# A helical minibinder against a threonine transporter

The binder covered a surface of helices and loops on its target, a sequence from Pseudomonadota annotated as a threonine transporter, possibly a single domain of it. This surface combined aromatic and aliphatic side chains with polar backbone groups and scattered charges, and the 93-residue minibinder lay across it with two helices.

Target sequence: MEQVKLKVPQIFNSDVELATRAALILSSMEGEKFDIDELVLLDYALLYSSEFNGPSNLHPAVPNHLAEIAQRRELLPQSLLFFIKKGLIDVHYDENGKSFCANENTNSFVSCLNSSYFIKIWERLSWLSEHYNRIIQIPIMELRKGVSSSV

Starting binder sequence: MKKKKKLKKIIKKLKKLMDKTIEKMKRLHYVLSKQLDKFEEKQYRAKDDKEKRKKYLMRFAKYIAEFLGEFAELRQRYYKLARLYAKYQKEAQ

Modelled complex:
């Protein structure tokens, strides 16, 4: 059995988890700013790196990855706002909208994340930091079945 | 058939273990939410004291790291159980 698709319990996508993974992504890519759509793609690539020719997947396959991406797109703004209010993530506004980046507090915060799970995340972030430009440019159409669902 | 009855018994046991794992994760989130409330109160009371605000932020970071580490262990356990559950459900079809 190559891969068994698993239903993801709702408790796995808390504001703290989403914001923490976003902080890790932003911290690993110093000087970069990303919008919501880019962060959702980077978060997906972090968890399912094998689909992007990277390391093995951190999380198991789920019945509908595109629905999970859509749900994270809905939840991520509120999760980021939580960390922005705490000074853990910076937000910037320009003519293209909001973008987010790390600050010194972001870097200090992620340095405390040393469990075996976060070690596995850091291993994948090393790969992600070298490949993020091509990943954020992947057409949404390749994720099409879940993209049209804005629920 | 006796084989199908054994599979249903295994599936039921796996579901019970998965539910127990979820309950443990819910308890971890409850504890985290209480720690978050304490952090919010300390940040509010610290007002403009930048040294206190940074100190409390780093304490909060350490609490998050600890609870998310334990949460990740339980998530891994849940995924192992769920993988077995799906396998035996497929065999019971």
């Amino acid at each position: 059995m190559e891969q068994v698709k698993l239903k993801v319990p709702q408790i796995f996508n808390s504001d703290v988890e989403l914001a923490t993974r976003a902080a890790l992504i932003l911290s690993s890519m110093e000087g970069e700013k990303f919008d919501i759509d880019e962060l959702v793609l980077l978060d997906y690539a972090l968890l399912y790196s094998s689909e992007f020719n990277g390391p093995s997947n951190l999380h198991p396959a789920v019945p509908n990855h595109l629905a999970e991406i859509a749900q994270r797109r809905e939840l991520l703004p509120q999760s980021l706002l939580f960390f922005i209010k705490k000074g853990l993530i910076d937000v910037h506004y320009d003519e293209n909208g909001k973008s987010f980046c790390a600050n010194e507090n972001t870097n200090s915060f992620v340095s405390c994340l040393n469990s075996s799970y976060f070690i596995k995340i850091w291993e994948r972030l090393s790969w992600l930091s070298e490949h993020y430009n091509r990943i954020i440019q992947i057409p949404i159409m390749e994720l099409r079945k879940g993209v049209s669902s804005s629920v | 058939m006796k084989k199908k009855k054994k599979l249903k018994k295994i599936i039921k046991k796996l579901k019970k273990l998965m539910d127990k794992t979820i309950e443990k994760m819910k308890r971890l989130h409850y504890v985290l939410s209480k720690q978050l409330d304490k952090f919010e109160e300390k940040q509010y009371r610290a007002k403009d004291d930048k040294e206190k605000r940074k100190k409390y932020l780093m304490r909060f970071a350490k609490y998050i790291a600890e609870f998310l580490g334990e949460f990740a262990e339980l998530r891994q356990r849940y995924y192992k159980l769920a993988r077995l559950y799906a396998k035996y459900q497929k065999e019971a079809q």

All structures and outcomes came from computational prediction rather than measurement, and real binding may differ. At each step, substitutions were made in the parent, meaning the best design up to that point. Target residues are identified as such, and all others belong to the binder.

## The C-terminal end of helix 2

Step 1 made the charge reversal K87E at a lysine that had no persistent contact with the target. Engineered into the parent, the substitution was predicted to preserve binding. The glutamate did not engage the target either, which probably explained why the charge mattered so little. The parent was retained.

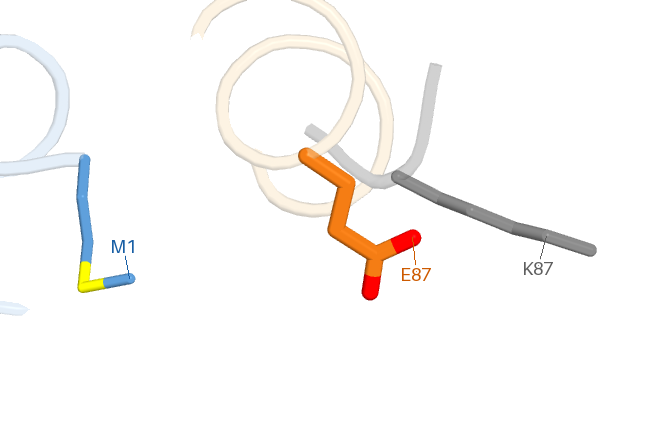
K87E with target M1, showing the old side chain in gray, the new one in orange and the target residue in blue. Dashes in these pictures mark polar contacts in a single prediction; the text follows the consensus of the predictions, so the two can differ.

Step 2 introduced Q89E at a nearby glutamine that also lay off the interface. Compared with the parent, it was predicted to maintain affinity. E89 stayed clear of the target, and although R83 came to rest against target L6, the substitution was not kept.

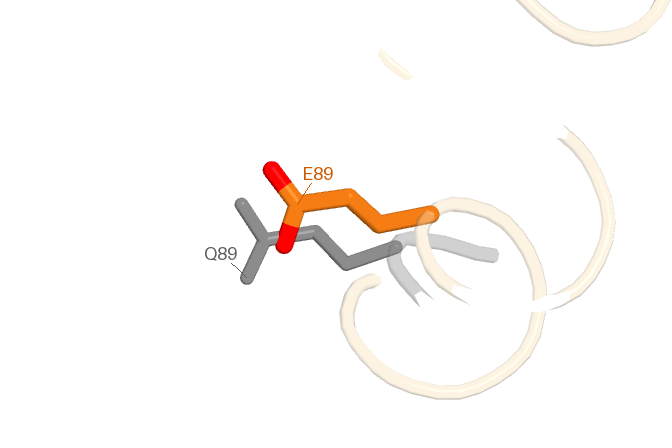
Q89E, with no target residue near enough to be shown.

## The central face of the two helices

Step 3, F71L, shortened a helix 2 side chain that lay against target I11, F12 and E17. Following the substitution, the binder was expected to bind about as strongly as before. The leucine only grazed target E17, while M25 gained a contact with target I11 that may have offset the loss. The parent was unchanged.

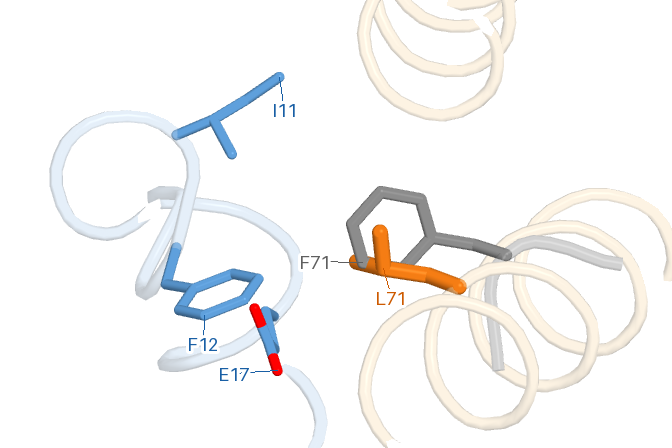
F71L beside target I11, F12 and E17.

Step 4, F71A, reduced the same phenylalanine to a methyl side chain. In essence, this left predicted binding as it was, and it was not adopted. The alanine made no lasting contact, but its surroundings adjusted: M25 reached target I11, R75 hydrogen-bonded to the backbone of target F12, and Y79 shifted from target F12 to target V8. Both variants suggested that the ring was dispensable despite its place in the interface.

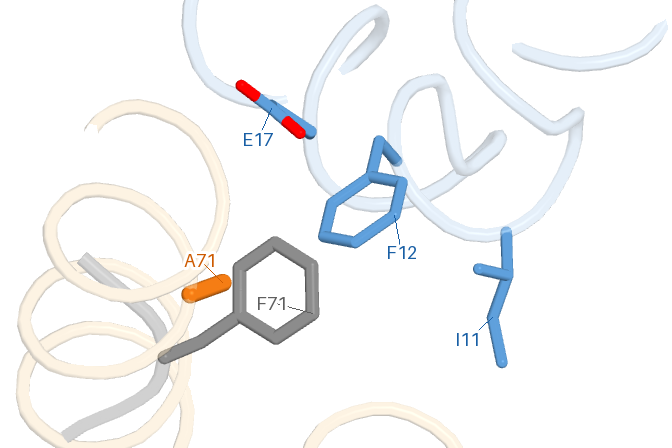
F71A beside target I11, F12 and E17.

Step 5 combined K26L/G69Y. On helix 1, K26 had rested against target I11, and on helix 2, G69 had lightly touched target S115 and F118. For predicted binding, the pair was harmful, and it was discarded. L26 kept the contact with target I11, joined there by M25, whereas the tyrosine only skimmed target S115, S116 and Y117. A large ring may have fitted poorly where glycine had been, but the two substitutions were not separated.

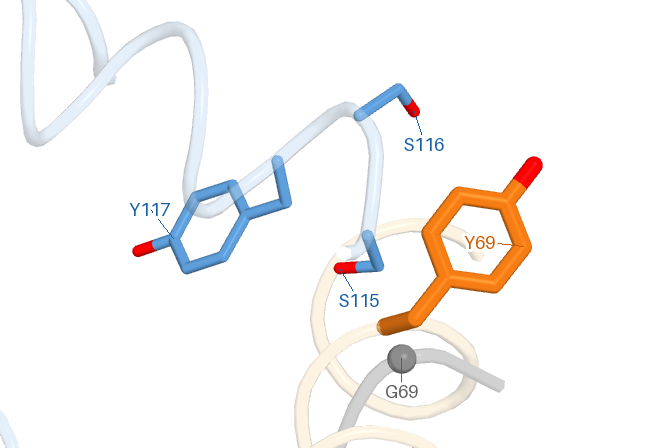
G69Y with target S115, S116 and Y117.

Step 6, R75N, replaced a helix 2 arginine that lay against target F12 and H59 and formed a salt bridge with target E17. Computationally, the variant bound less favorably than the parent and was dropped. The asparagine retained only a marginal contact with target H59, and Y78 lost its contact with target F12. A short, neutral amide probably lacked the reach and charge to stand in for arginine.

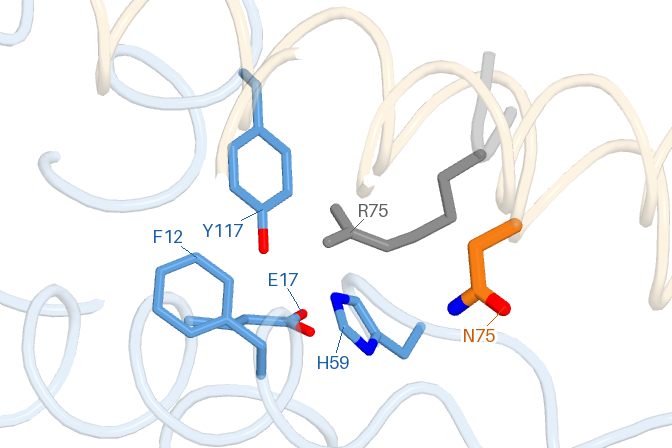
R75N among target F12, E17, H59 and Y117.

Step 7, A65L, enlarged a helix 2 alanine that sat against target L113. Introduced into the parent, it was predicted to loosen binding greatly, and it was rejected. The binder could no longer be placed reliably on the target, so no new contacts could be assigned. One possibility was that a branched, nonpolar side chain fitted badly against the backbone of the neighboring target loop.

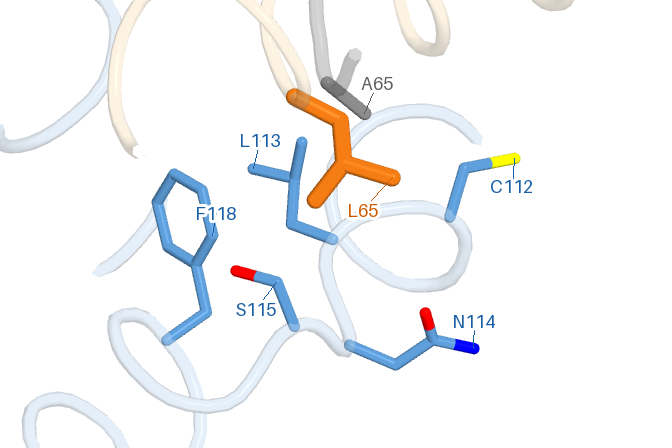
A65L with target C112, L113, N114, S115 and F118.

Step 8, K26F, put an aromatic ring in place of the lysine adjoining target I11. Relative to the parent, affinity was predicted to be preserved, and the substitution was not kept. The phenylalanine also met target I11, as lysine and leucine had, suggesting that this contact needed only some hydrocarbon surface.

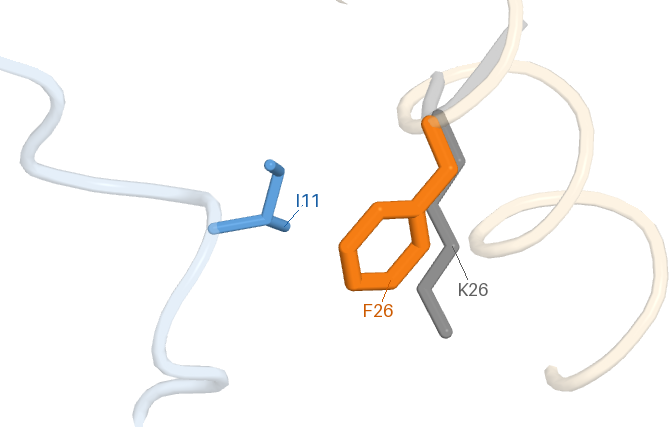
K26F beside target I11.

Step 9, A65Q, placed a polar side chain at the alanine facing target L113. Following this substitution, the binder was predicted to bind far more strongly, and it became the new parent. The glutamine hydrogen-bonded to the backbone of target C112, N114 and S115 while nestling against target L113, S115 and F118. Its flexible chain ends in an amide that can both donate and accept hydrogen bonds, which probably suited this loop as the similarly sized leucine could not.

Elsewhere, I22 reached target F12, M25 reached target I11, and H29 hydrogen-bonded to the backbone of target I11. Meanwhile, I64 parted from target V16, and F71 from target I11 and F12.

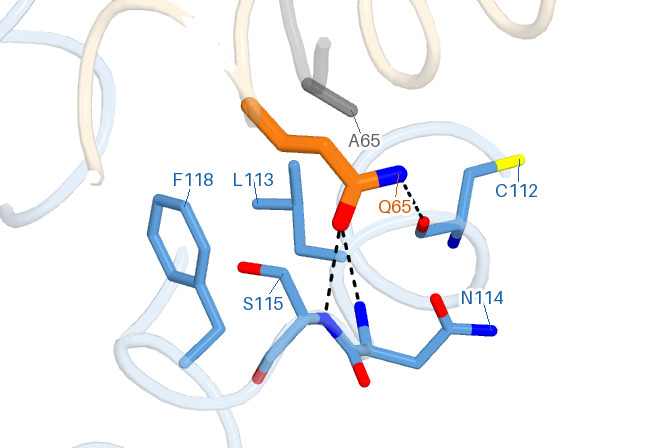
A65Q with target C112, L113, N114, S115 and F118.

## The central face and its flanks

Step 10 combined A61M/R83W on helix 2. Binder A61 had sat against target F109, and R83 had only brushed the target's own A61. The pair was detrimental to predicted binding and was not carried forward. M61 contacted target F109 and L113, while W83 lay along target A61, V62 and P63 and hydrogen-bonded to the backbone of target A61. However, F60 and I64 lost target F109, and L57 lost target N105. The methionine may have displaced its neighbors, although an effect of the tryptophan could not be excluded.

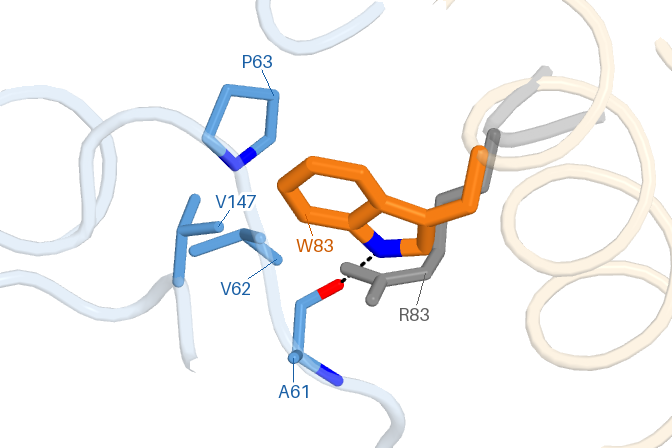
R83W with target A61, V62, P63 and V147.

Step 11, E40G, removed a helix 1 glutamate that formed a salt bridge with target K86. Its net effect was to leave modelled binding about where it had been, so the parent stood. The glycine made only slight contact with target K86. The salt bridge probably contributed little, as is common when water competes for both charges.

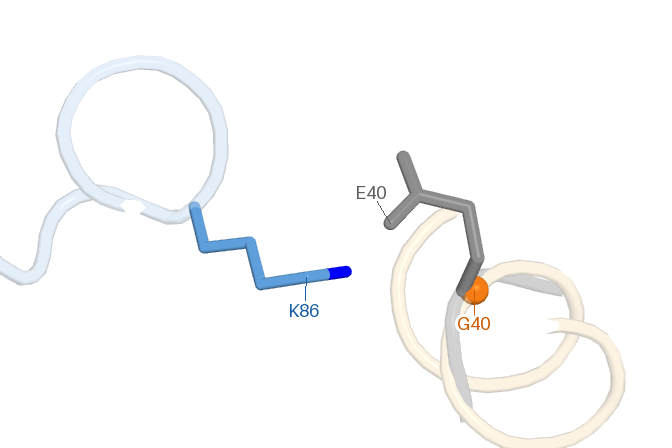
E40G beside target K86.

Step 12, R75T, replaced the arginine that, in this parent, contacted target F12 and H59 and hydrogen-bonded to the backbone of target F12. Computationally, the variant bound far less favorably and was rejected. The threonine scarcely reached target F12. Farther along the helix, M58 lost target S108 and K62 lost target C112, though L57 gained target F109. Like asparagine, threonine was probably too short, and its β-branching may also have disfavored the helix.

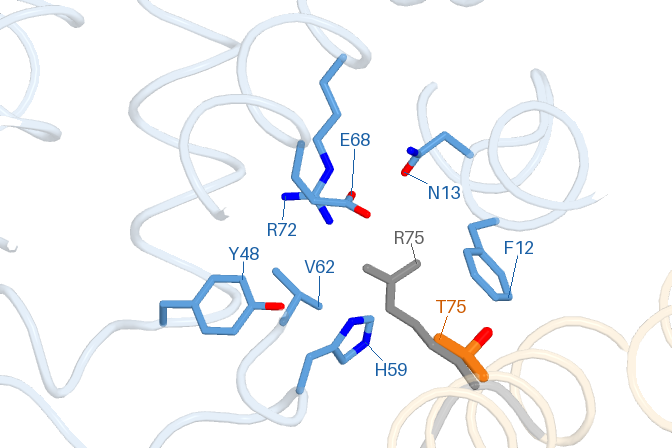
R75T with surrounding target residues including F12, N13, H59 and V62.

Step 13, M25F, altered a helix 1 methionine that lay over target I11 and F12. Built into the parent, it was predicted to preserve binding and was not adopted. The phenylalanine covered the same residues, so either hydrophobic side chain appeared adequate. H29 lost its hydrogen bond to the backbone of target I11, while R53 gained one to the backbone of target K86.

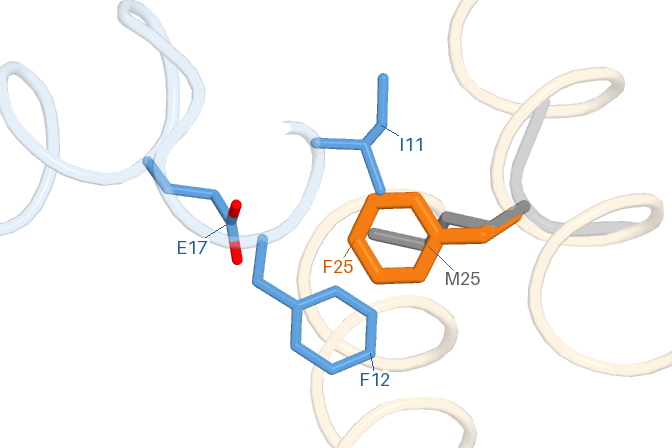
M25F with target I11, F12 and E17.

Step 14, R53V, replaced a helix 2 arginine that made only glancing contact with target K86. Compared with the parent, it was predicted to reduce affinity, and it was discarded. The valine did not engage the target. Q43 gained a hydrogen bond to the backbone of target K86, F60 met target L88, and I64 met target V16. Against this, H29 lost its hydrogen bond to target I11, E40 its salt bridge with target K86, and M58 its contact with target S108. These mixed changes did not clearly explain the result, though valine's low helix propensity may have contributed.

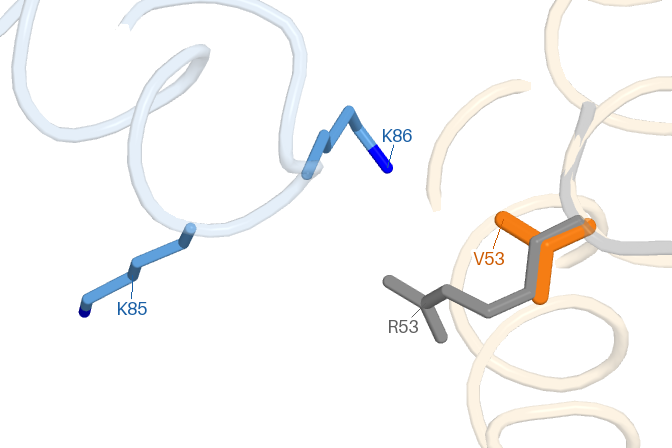
R53V near target K85 and K86.

## Along the length of helix 2

Step 15 combined A61Q/L74E, changing the alanine against target F109 and a leucine with no sustained target contact. Following these substitutions, the binder was expected to bind far more weakly, and the parent was kept. No dependable arrangement of the complex emerged, leaving no contacts to interpret. Crowding at position 61 and disruption of the binder's own packing by a charge at position 74 were both plausible.

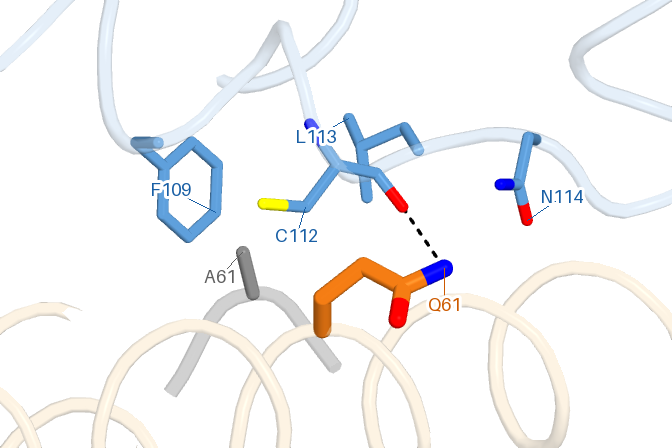
A61Q with target F109, C112, L113 and N114.

Step 16 combined Y79F/Q89E. Y79 had lain against target F12, P60 and V62, whereas Q89 had remained off the interface. The effect of the pair was to boost predicted binding, and both substitutions passed into the new parent. F79 kept the tyrosine's partners and added target V8, while E89 still made no persistent contact. Because Q89E alone had been neutral in the earlier parent, Y79F was the likelier cause. Losing the hydroxyl may have suited the ring to this nonpolar patch.

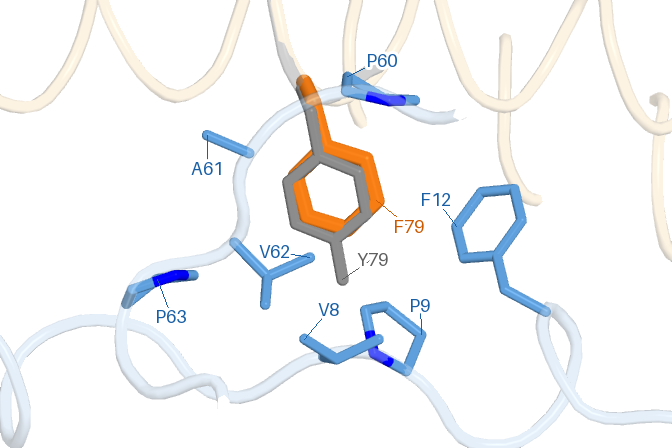
Y79F among target residues including V8, F12, P60 and V62.

Step 17 combined A61Y/L68Y. Binder A61 had contacted target F109, and L68 had contacted target E17, T20 and F118. Computationally, the variant bound much less favorably than the parent and was rejected. Both tyrosines kept those partners, with Y61 adding target S108 and C112 and Y68 adding target Y117. L32, F39 and F71 also gained contacts, but I22 lost target F12, K26 lost target I11, and H29 lost its backbone hydrogen bond there. The added bulk may have shifted how the binder sat, although neither tyrosine was tested alone.

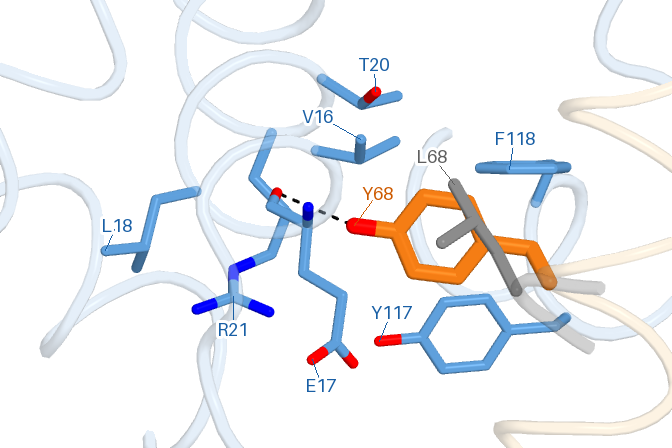
L68Y with target residues including E17, T20, Y117 and F118.

Step 18, A72N, replaced an alanine resting on target Y117. Engineered into the parent, it was predicted to leave binding essentially intact, and it was not kept. The asparagine met the same tyrosine without forming a hydrogen bond, suggesting room for an amide but no use for it. L32, F39 and A61 gained contacts with target V16, K86 and C112, respectively, while I22 lost target F12, K54 lost target S108, and H29 lost its hydrogen bond to target I11.

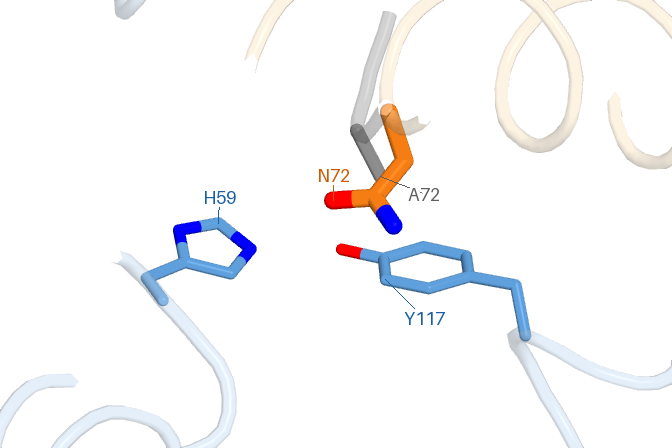
A72N beside target H59 and Y117.

## The interface as a whole

The best design was the parent established in step 16, carrying A65Q/Y79F/Q89E. It was predicted to bind far better than the starting design, and its interface was modelled with confidence.

Final binder sequence: MKKKKKLKKIIKKLKKLMDKTIEKMKRLHYVLSKQLDKFEEKQYRAKDDKEKRKKYLMRFAKYIQEFLGEFAELRQRYFKLARLYAKYEKEAQ

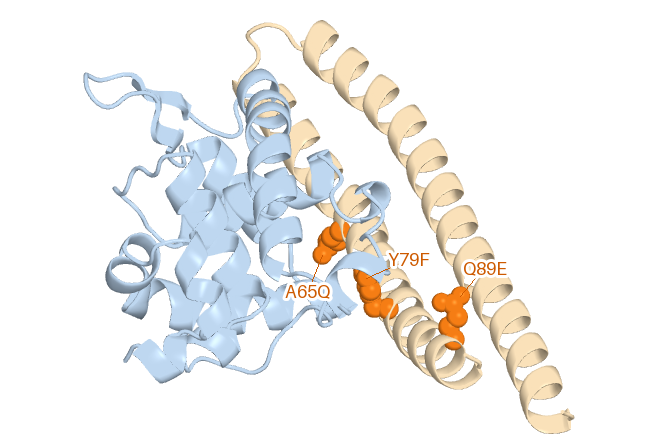
The final complex, with the target in pale blue, the binder in pale orange and the side chains that differ from the start as orange spheres.

The predictions favored an interface carried mainly by helix 2, with two polar anchors set among hydrophobic contacts. At position 65 they favored glutamine, which hydrogen-bonded to the backbone of target C112, N114 and S115. At position 75 they favored arginine, long enough to reach target F12 and H59 and able to pair with target E17. Phenylalanine appeared preferable to tyrosine at position 79, against target V8, F12, P60 and V62. Helix 1 covered target P9, I11 and F12 and accepted aromatic rings at positions 25 and 26 without benefit. The ring at position 71, the salt bridge at position 40 and the charges at positions 87 and 89 mattered little.

The predictions disfavored leucine at position 65, short polar residues at position 75 and valine at position 53. Every design that enlarged binder A61 also fared worse, as did those with tyrosine at position 68 or 69. Those substitutions were only tested in pairs, so keeping A61, L68 and G69 was the cautious reading. Overall, the predictions favored side chains matched to the local chemistry of the target over added bulk.